Engineer: The site on the amidotransferase component of anthranilate synthase mixes aromatic rings and aliphatic patches with polar side chains and backbone groups. How does a 64-residue minibinder cover the greasy parts without stranding the polar ones?

The target sequence is: MKKILVIDNYDSFTYNLVHYLEDLDCEVTVKRNDKLTLEEVDAFEKIVLSPGPGVPDEAGLLKQIIETYAPTKSILGVCLGQQAIGEVFGGSLENLDNVYHGVATSITLSVDDESLFKGLGKTFEVGRYHSWVVNANLPDCLEATSFDDNGQIMSLRHKVYDVKGVQYHPESVLTPNGKQILENWVNSEK

The starting binder is: MKPVREIIKKAPGPVPEIVRRETREVAAFYGFTERDYRELLREILRDPSYSEESKEIVRWILNN

This is the structural model for those sequences.
């Protein structure tokens, strides 16, 4: 049974995310981004960074957790969590002209060796709830692993650390492959 | 309320509580009241384009 810490960034969908992880036989601990100490995170080997409102600088300890634990822990960032990963490693955020809220769009994988996507097709639909993305001009230590039809990064990973992100919501009903993506992350041993 | 309708169409299989939480959040974001949301669900029950599995989820939401 995998022990997982979910950093809740005050997200409306934390229940769905926790539900899927528990359905995958995970022992889930949930802590809000400003209701824990950095030291408490060290007890966990796998960490999910939830979606949430606003930008990463407003999300309590979110960026400090990534900075401190990226070298030694397995991290999955969802929506705001991906954006925080982007910023911590030297990327930037870009505000979109359009707001995505409850919208399914197609994404296309841009690598063939990302374990999150094991067993999935090259193109699939994902549910989106965001108005920010990580700018496609990534620092050398990060690489994009999928894009939408407008060239916006929909997932990324660190080239060395076990740190991965998705811009969309795998916990959404609008993401049919979402449970499989979470299962692939839970079972991965990078 | 197109996003709510799309979520319900894709819902067959998921736990009804997940569908309820997601559809209510979306409805609230677009400014619809609980009354508007429940009326939409009743419209879906009358719409033959929805699967029986989706309608069972809708009935669960209306009763819980």

Analyst: All structures and binding effects here are computed, not measured. The binder's first helix lies against target Gly102, Val173 and Leu174. A loop leads into its second helix, which runs from target Tyr15 and Tyr20 past Tyr129 to His101. Each step is compared with the baseline, the best design so far.

Engineer: Would you keep a variant with p.Val19Asn and p.Val26Ile, or drop it?

Analyst: Drop it; predicted binding suffers greatly. In the second helix, binder Val19 grazes target Val173 and binder Val26 rests on target Tyr129. The variant has no reliable pose, so added polarity and added bulk are both suspects.

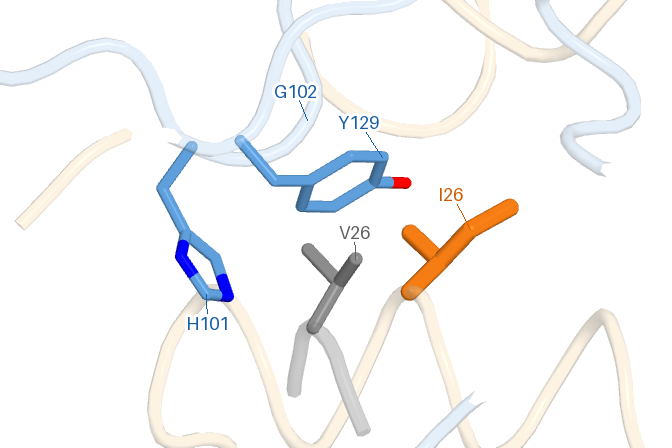
Binder p.Val26Ile overlaid on the earlier pose near target His101, Gly102 and Tyr129, with the old side chain gray, the new orange and target residues blue. Throughout, dashed lines are the polar contacts of just the one model drawn; some don't hold up in repeat predictions, and the text doesn't count them.

Engineer: Would p.Glu6Arg with p.Tyr30Phe make binding worse or better?

Analyst: Far worse, by prediction, with no dependable placement. Binder Glu6 only brushes target Leu174, but binder Tyr30 lies against target His101 and hydrogen-bonds to its backbone. Phenylalanine lacks that hydroxyl, though the charge reversal may also matter.

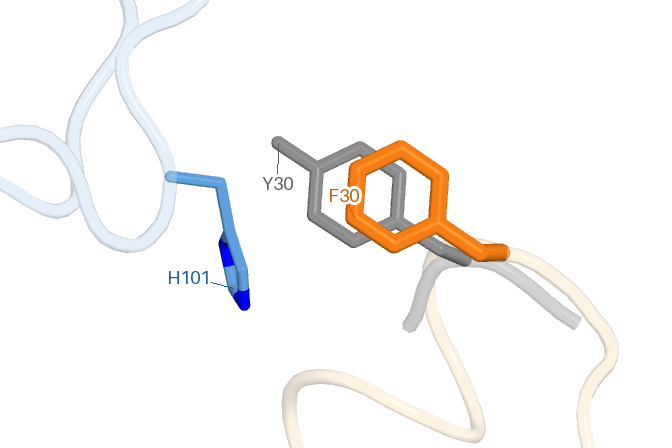
Binder p.Tyr30Phe overlaid on the earlier pose beside target His101.

Engineer: Would you expect p.Ile8Met with p.Ser49Glu to loosen the hold?

Analyst: Yes, the modelled hold loosens sharply, leaving the pose uncertain. Neither binder position, in the first helix and a distant loop, touches the target consistently, so contacts don't explain this.

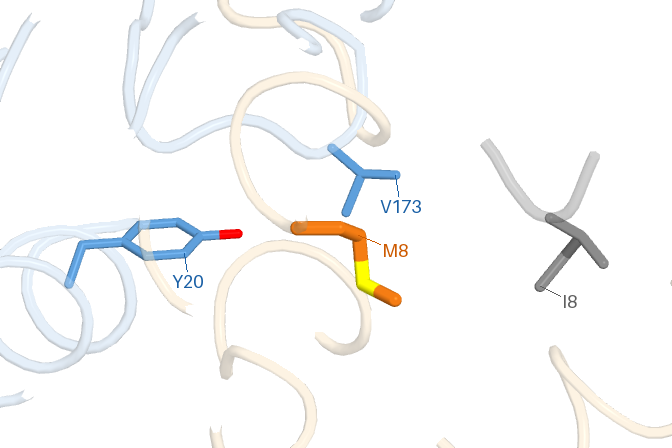
Binder p.Ile8Met overlaid on the earlier pose near target Tyr20 and Val173.

Engineer: How would p.Pro3Gln with p.Ile18Leu change engagement?

Analyst: They strengthen predicted engagement, and both enter the baseline. Binder Gln3 meets target Gly102 as proline does. Binder Leu18 keeps isoleucine's contacts with target Asn16, His19 and Tyr20 and adds Tyr15. Branching farther from the backbone may fit this patch better, but neither replacement is isolated.

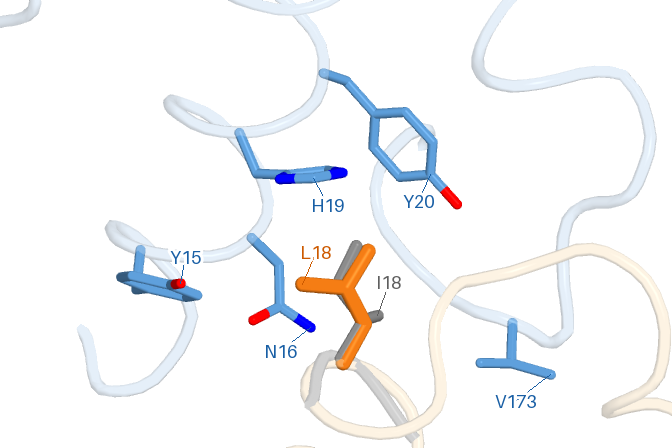
Binder p.Ile18Leu among target Tyr15, Asn16, His19, Tyr20 and Val173.

Engineer: Is the variant with p.Pro14Leu and p.Glu22Trp a stronger binder?

Analyst: No, it is predicted to be much weaker, with no convincing pose. The binder's loop residue Pro14 touches target Val173. Binder Glu22 nestles against target Phe13 and hydrogen-bonds to Tyr129, Ser172 and the Val173 backbone, a network that bulky tryptophan probably cannot reproduce.

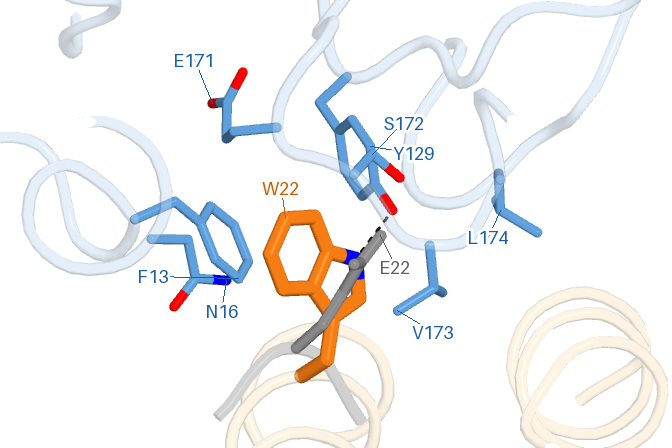
Binder p.Glu22Trp near target Phe13, Tyr129, Ser172 and Val173.

Engineer: Keep or drop p.Gln3Asn with p.Leu18Gln?

Analyst: Drop them; computed binding falls steeply. Binder Asn3 and Gln18 gain backbone hydrogen bonds to target His101 and Glu171, respectively. However, Gln18 leaves target Tyr15, His19 and Tyr20, and binder Glu22 loses packing against target Tyr129. The new bonds apparently cannot repay the lost packing.

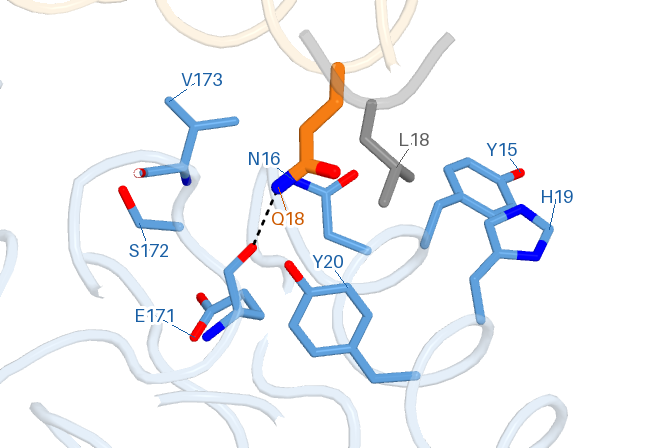
Binder p.Leu18Gln near target Tyr15, His19, Tyr20 and Glu171.

Engineer: Would p.Gln3Leu with p.Lys10Tyr be worse or better?

Analyst: Much worse in the model, which finds no trustworthy pose. Leucine makes the binder's contact with target Gly102 nonpolar, while tyrosine removes the charge behind binder Lys10's salt bridge to target Glu125. Either could be responsible.

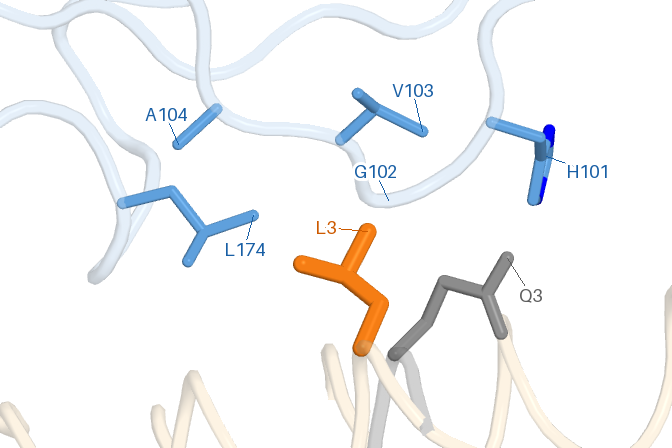
Binder p.Gln3Leu overlaid on the earlier pose near target His101, Gly102 and Ala104.

Engineer: Should p.Glu22Ile with p.Phe29Asn loosen the hold?

Analyst: Yes, the predicted hold is far looser and the placement unresolved. Isoleucine cannot make binder Glu22's hydrogen bonds, and asparagine removes the ring that binder Phe29 sets against target His101.

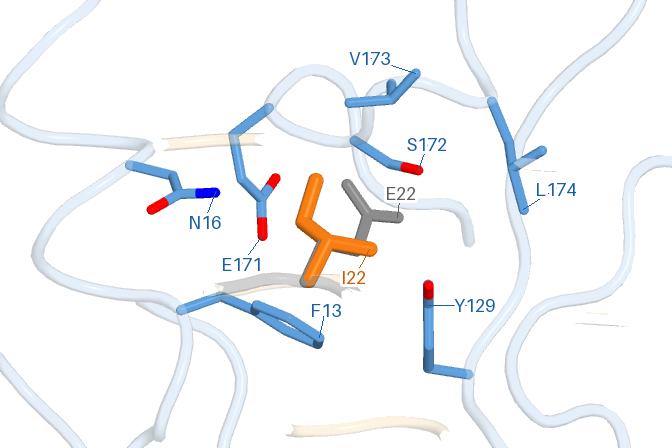
Binder p.Glu22Ile overlaid on the earlier pose near target Tyr129, Ser172 and Val173.

Engineer: What do p.Glu17Lys and p.Tyr30Met do to engagement?

Analyst: They greatly weaken computed engagement. Binder Glu17 touches and hydrogen-bonds to target Tyr15, and binder Tyr30 does likewise at target His101. Neither replacement keeps a steady contact, so the second helix seems to lose its grip at both ends.

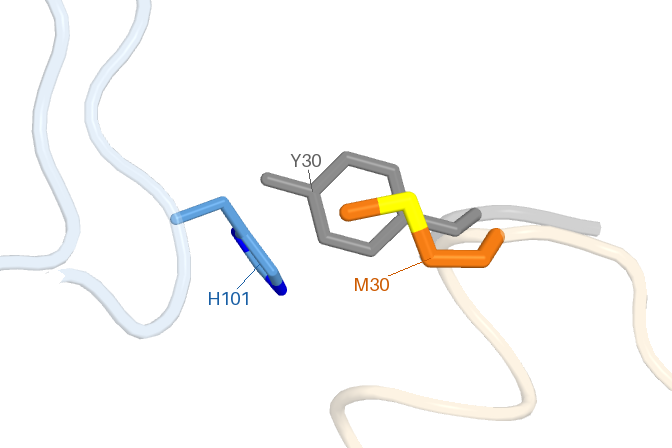
Binder p.Tyr30Met near target His101.

Engineer: Do p.Leu18Val and p.Glu22Arg make a stronger binder?

Analyst: No, the prediction is a far weaker one, with no settled pose. Valine shortens the binder's reach toward the target's Tyr15 patch. Arginine puts a long, positive hydrogen-bond donor where binder Glu22 offers acceptors.

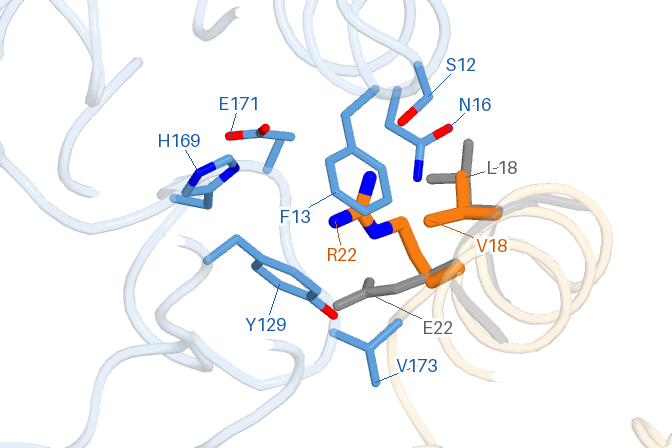
Binder p.Glu22Arg and p.Leu18Val overlaid on the earlier pose near target Phe13, Asn16, Tyr129 and Val173.

Engineer: Would you keep p.Glu17Ala with p.Arg21Lys?

Analyst: Drop them; expected binding suffers badly. Both original binder residues lean on target Tyr15. Alanine makes no lasting contact, and lysine shifts to target Ser12 and Phe13, bonding to the Ser12 backbone. Uncovering Tyr15 may be the cost.

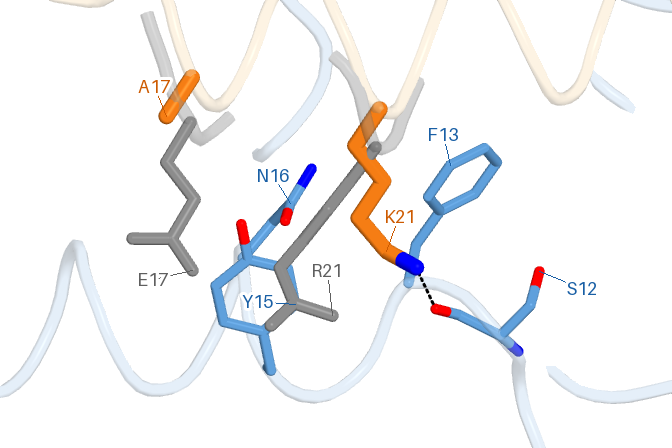
Binder p.Arg21Lys and p.Glu17Ala near target Ser12, Phe13, Tyr15 and Asn16.

Engineer: Is p.Lys10His with p.Tyr30Met worse or better?

Analyst: Far worse, as modelled. Binder His10 trades the salt bridge to target Glu125 for packing against Val173, Leu174 and Pro176. Binder Met30 again fails to hold target His101. The new packing evidently does not offset these losses.

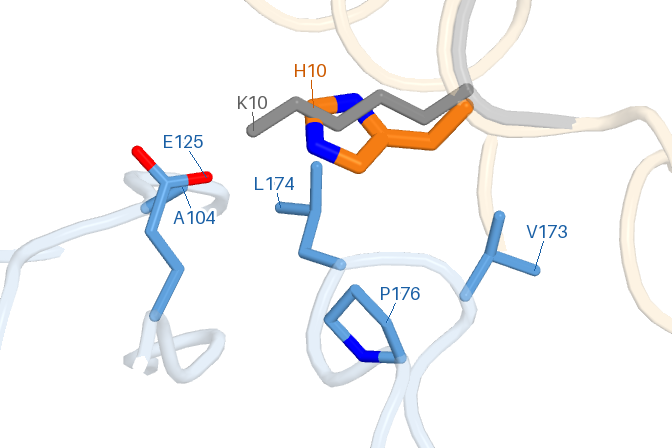
Binder p.Lys10His near target Glu125, Val173, Leu174 and Pro176.

Engineer: Would p.Pro14Phe with p.Leu18His loosen the hold?

Analyst: No, the predicted hold is about unchanged, and the baseline stays. Binder Phe14 preserves contact with target Val173. Binder His18 keeps target Asn16 and His19 but loses Tyr15 and Tyr20, while binder Arg21 gains a hydrogen bond to target Asn16. Gains and losses may cancel.

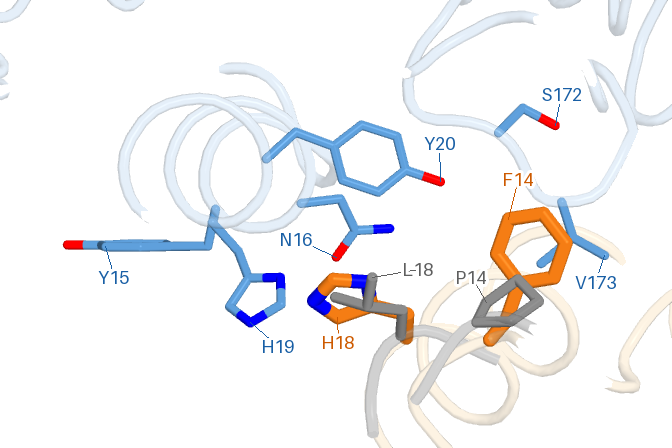
Binder p.Leu18His and p.Pro14Phe near target Asn16, His19, Tyr20 and Val173.

Engineer: How do p.Pro14His and p.Leu18Asn affect engagement?

Analyst: They weaken modelled engagement greatly. Binder His14 finds no stable partner, and binder Asn18 touches only target Asn16. Binder Arg21 bonds to that asparagine but leaves target Tyr15. A short amide probably covers too little of this aromatic patch.

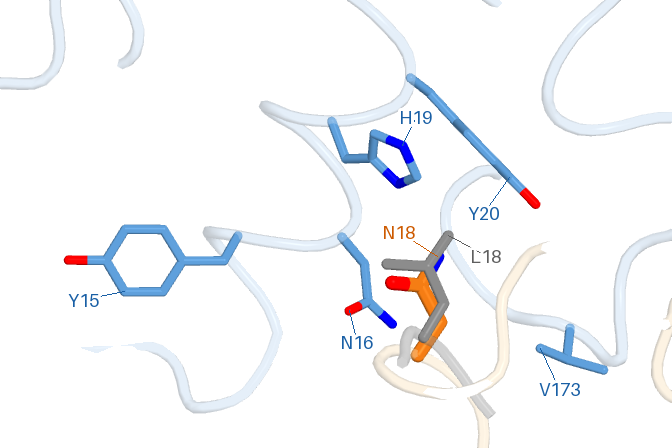
Binder p.Leu18Asn near target Tyr15, Asn16, His19 and Tyr20.

Engineer: Is the variant with p.Arg21Lys and p.Glu25Gln stronger?

Analyst: No, it is a weaker binder by prediction. Binder Gln25 retains glutamate's contact with target Phe13 and hydrogen bond to His101. Binder Lys21 again deserts target Tyr15 for the Ser12 backbone, and binder Leu18 loses target Tyr20. That points toward lysine, though the lost negative charge could contribute.

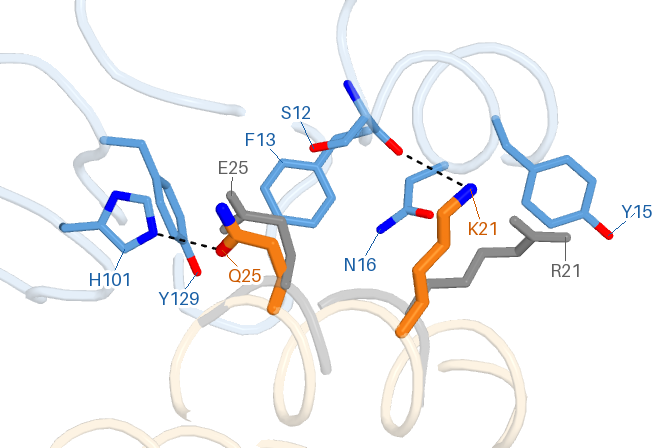
Binder p.Glu25Gln and p.Arg21Lys near target Ser12, Phe13, Tyr15 and His101.

Engineer: Keep or drop p.Leu18Asn with p.Glu25His?

Analyst: Drop them; predicted binding suffers heavily. Binder His25 hydrogen-bonds to target Ser12 and His101 and reaches Tyr129. Yet binder Asn18 again touches only target Asn16, and binder Tyr30 loses packing against target His101. Richer contacts in one place need not improve the whole.

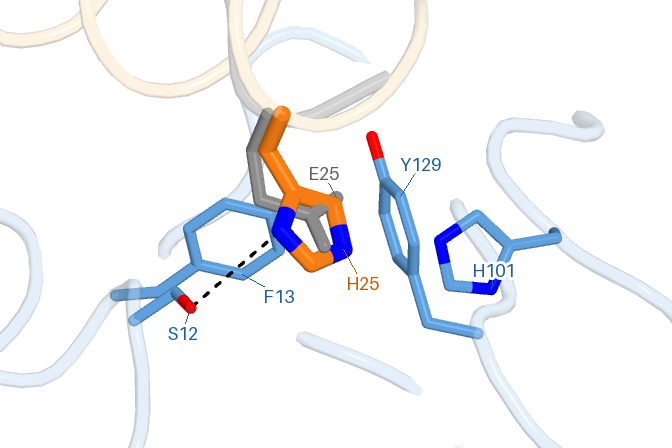
Binder p.Glu25His among target Ser12, Phe13, His101 and Tyr129.

Engineer: Would p.Pro14His with p.Phe29Tyr be worse or better?

Analyst: Better in the prediction, and both join the baseline. Binder His14 keeps proline's contact with target Val173 and adds a hydrogen bond to Tyr20, while binder Tyr29 keeps a ring against target His101. His14 makes neither contact when paired with Asn18, so it may depend on Leu18. The credit belongs to the pair.

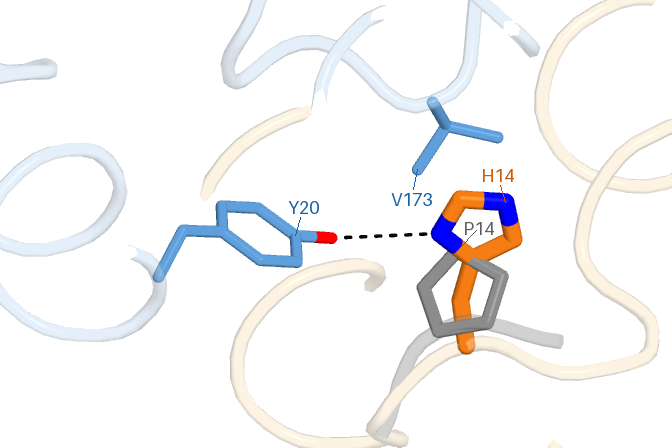
Binder p.Pro14His beside target Tyr20 and Val173.

Engineer: Would you expect p.His14Leu with p.Glu22Met to loosen the hold?

Analyst: Yes, the computed hold loosens drastically, with no credible pose. Leucine cannot hydrogen-bond to target Tyr20, and methionine offers glutamate's reach without its carboxylate for target Tyr129, Ser172 and Val173.

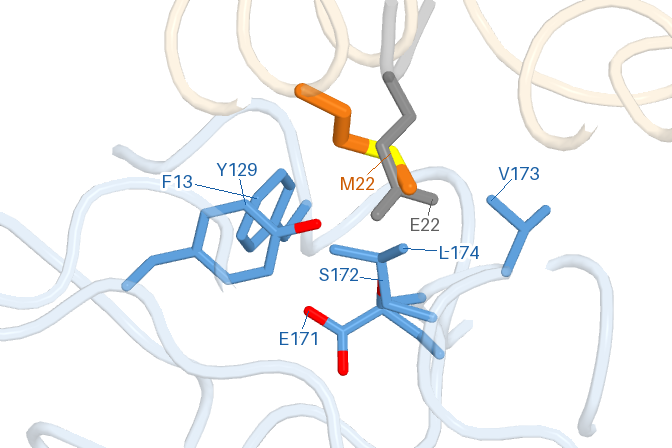
Binder p.Glu22Met near target Phe13, Tyr129, Ser172 and Val173.

Engineer: Which design comes out best?

Analyst: The one carrying p.Pro3Gln, p.Pro14His, p.Ile18Leu and p.Phe29Tyr. It is predicted to bind far better than the start, with a confidently modelled interface.

Its sequence is: MKQVREIIKKAPGHVPELVRRETREVAAYYGFTERDYRELLREILRDPSYSEESKEIVRWILNN

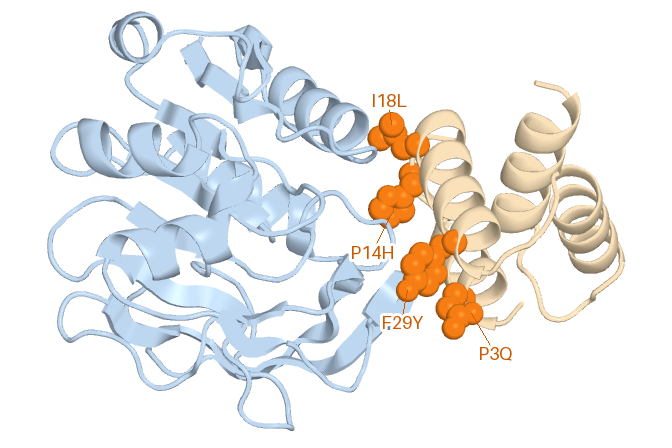
The whole final complex, with the target pale blue, the binder pale orange and side chains that differ from the start as orange spheres.

Engineer: What does this target want from a binder?

Analyst: The predictions favor a second helix that combines packing with well-placed polar groups. Binder Glu22 supplies a carboxylate to target Tyr129, Ser172 and the Val173 backbone. Binder Leu18 covers the target patch from Tyr15 to Tyr20, with binder Glu17 and Arg21 also against Tyr15. Binder Glu25 and Val26 meet target Phe13 and Tyr129, respectively. At target His101, they favor rings at binder positions 29 and 30, the latter with a hydroxyl.

Outside that helix, binder His14 bonds to target Tyr20, binder Lys10 pairs with target Glu125, and binder Ile7 covers target Val173 and Leu174.

They argue against replacing binder Glu22, Tyr30 or Lys10, putting amides at position 18, or using lysine at 21. Since every replacement comes paired with another, these preferences remain inferences.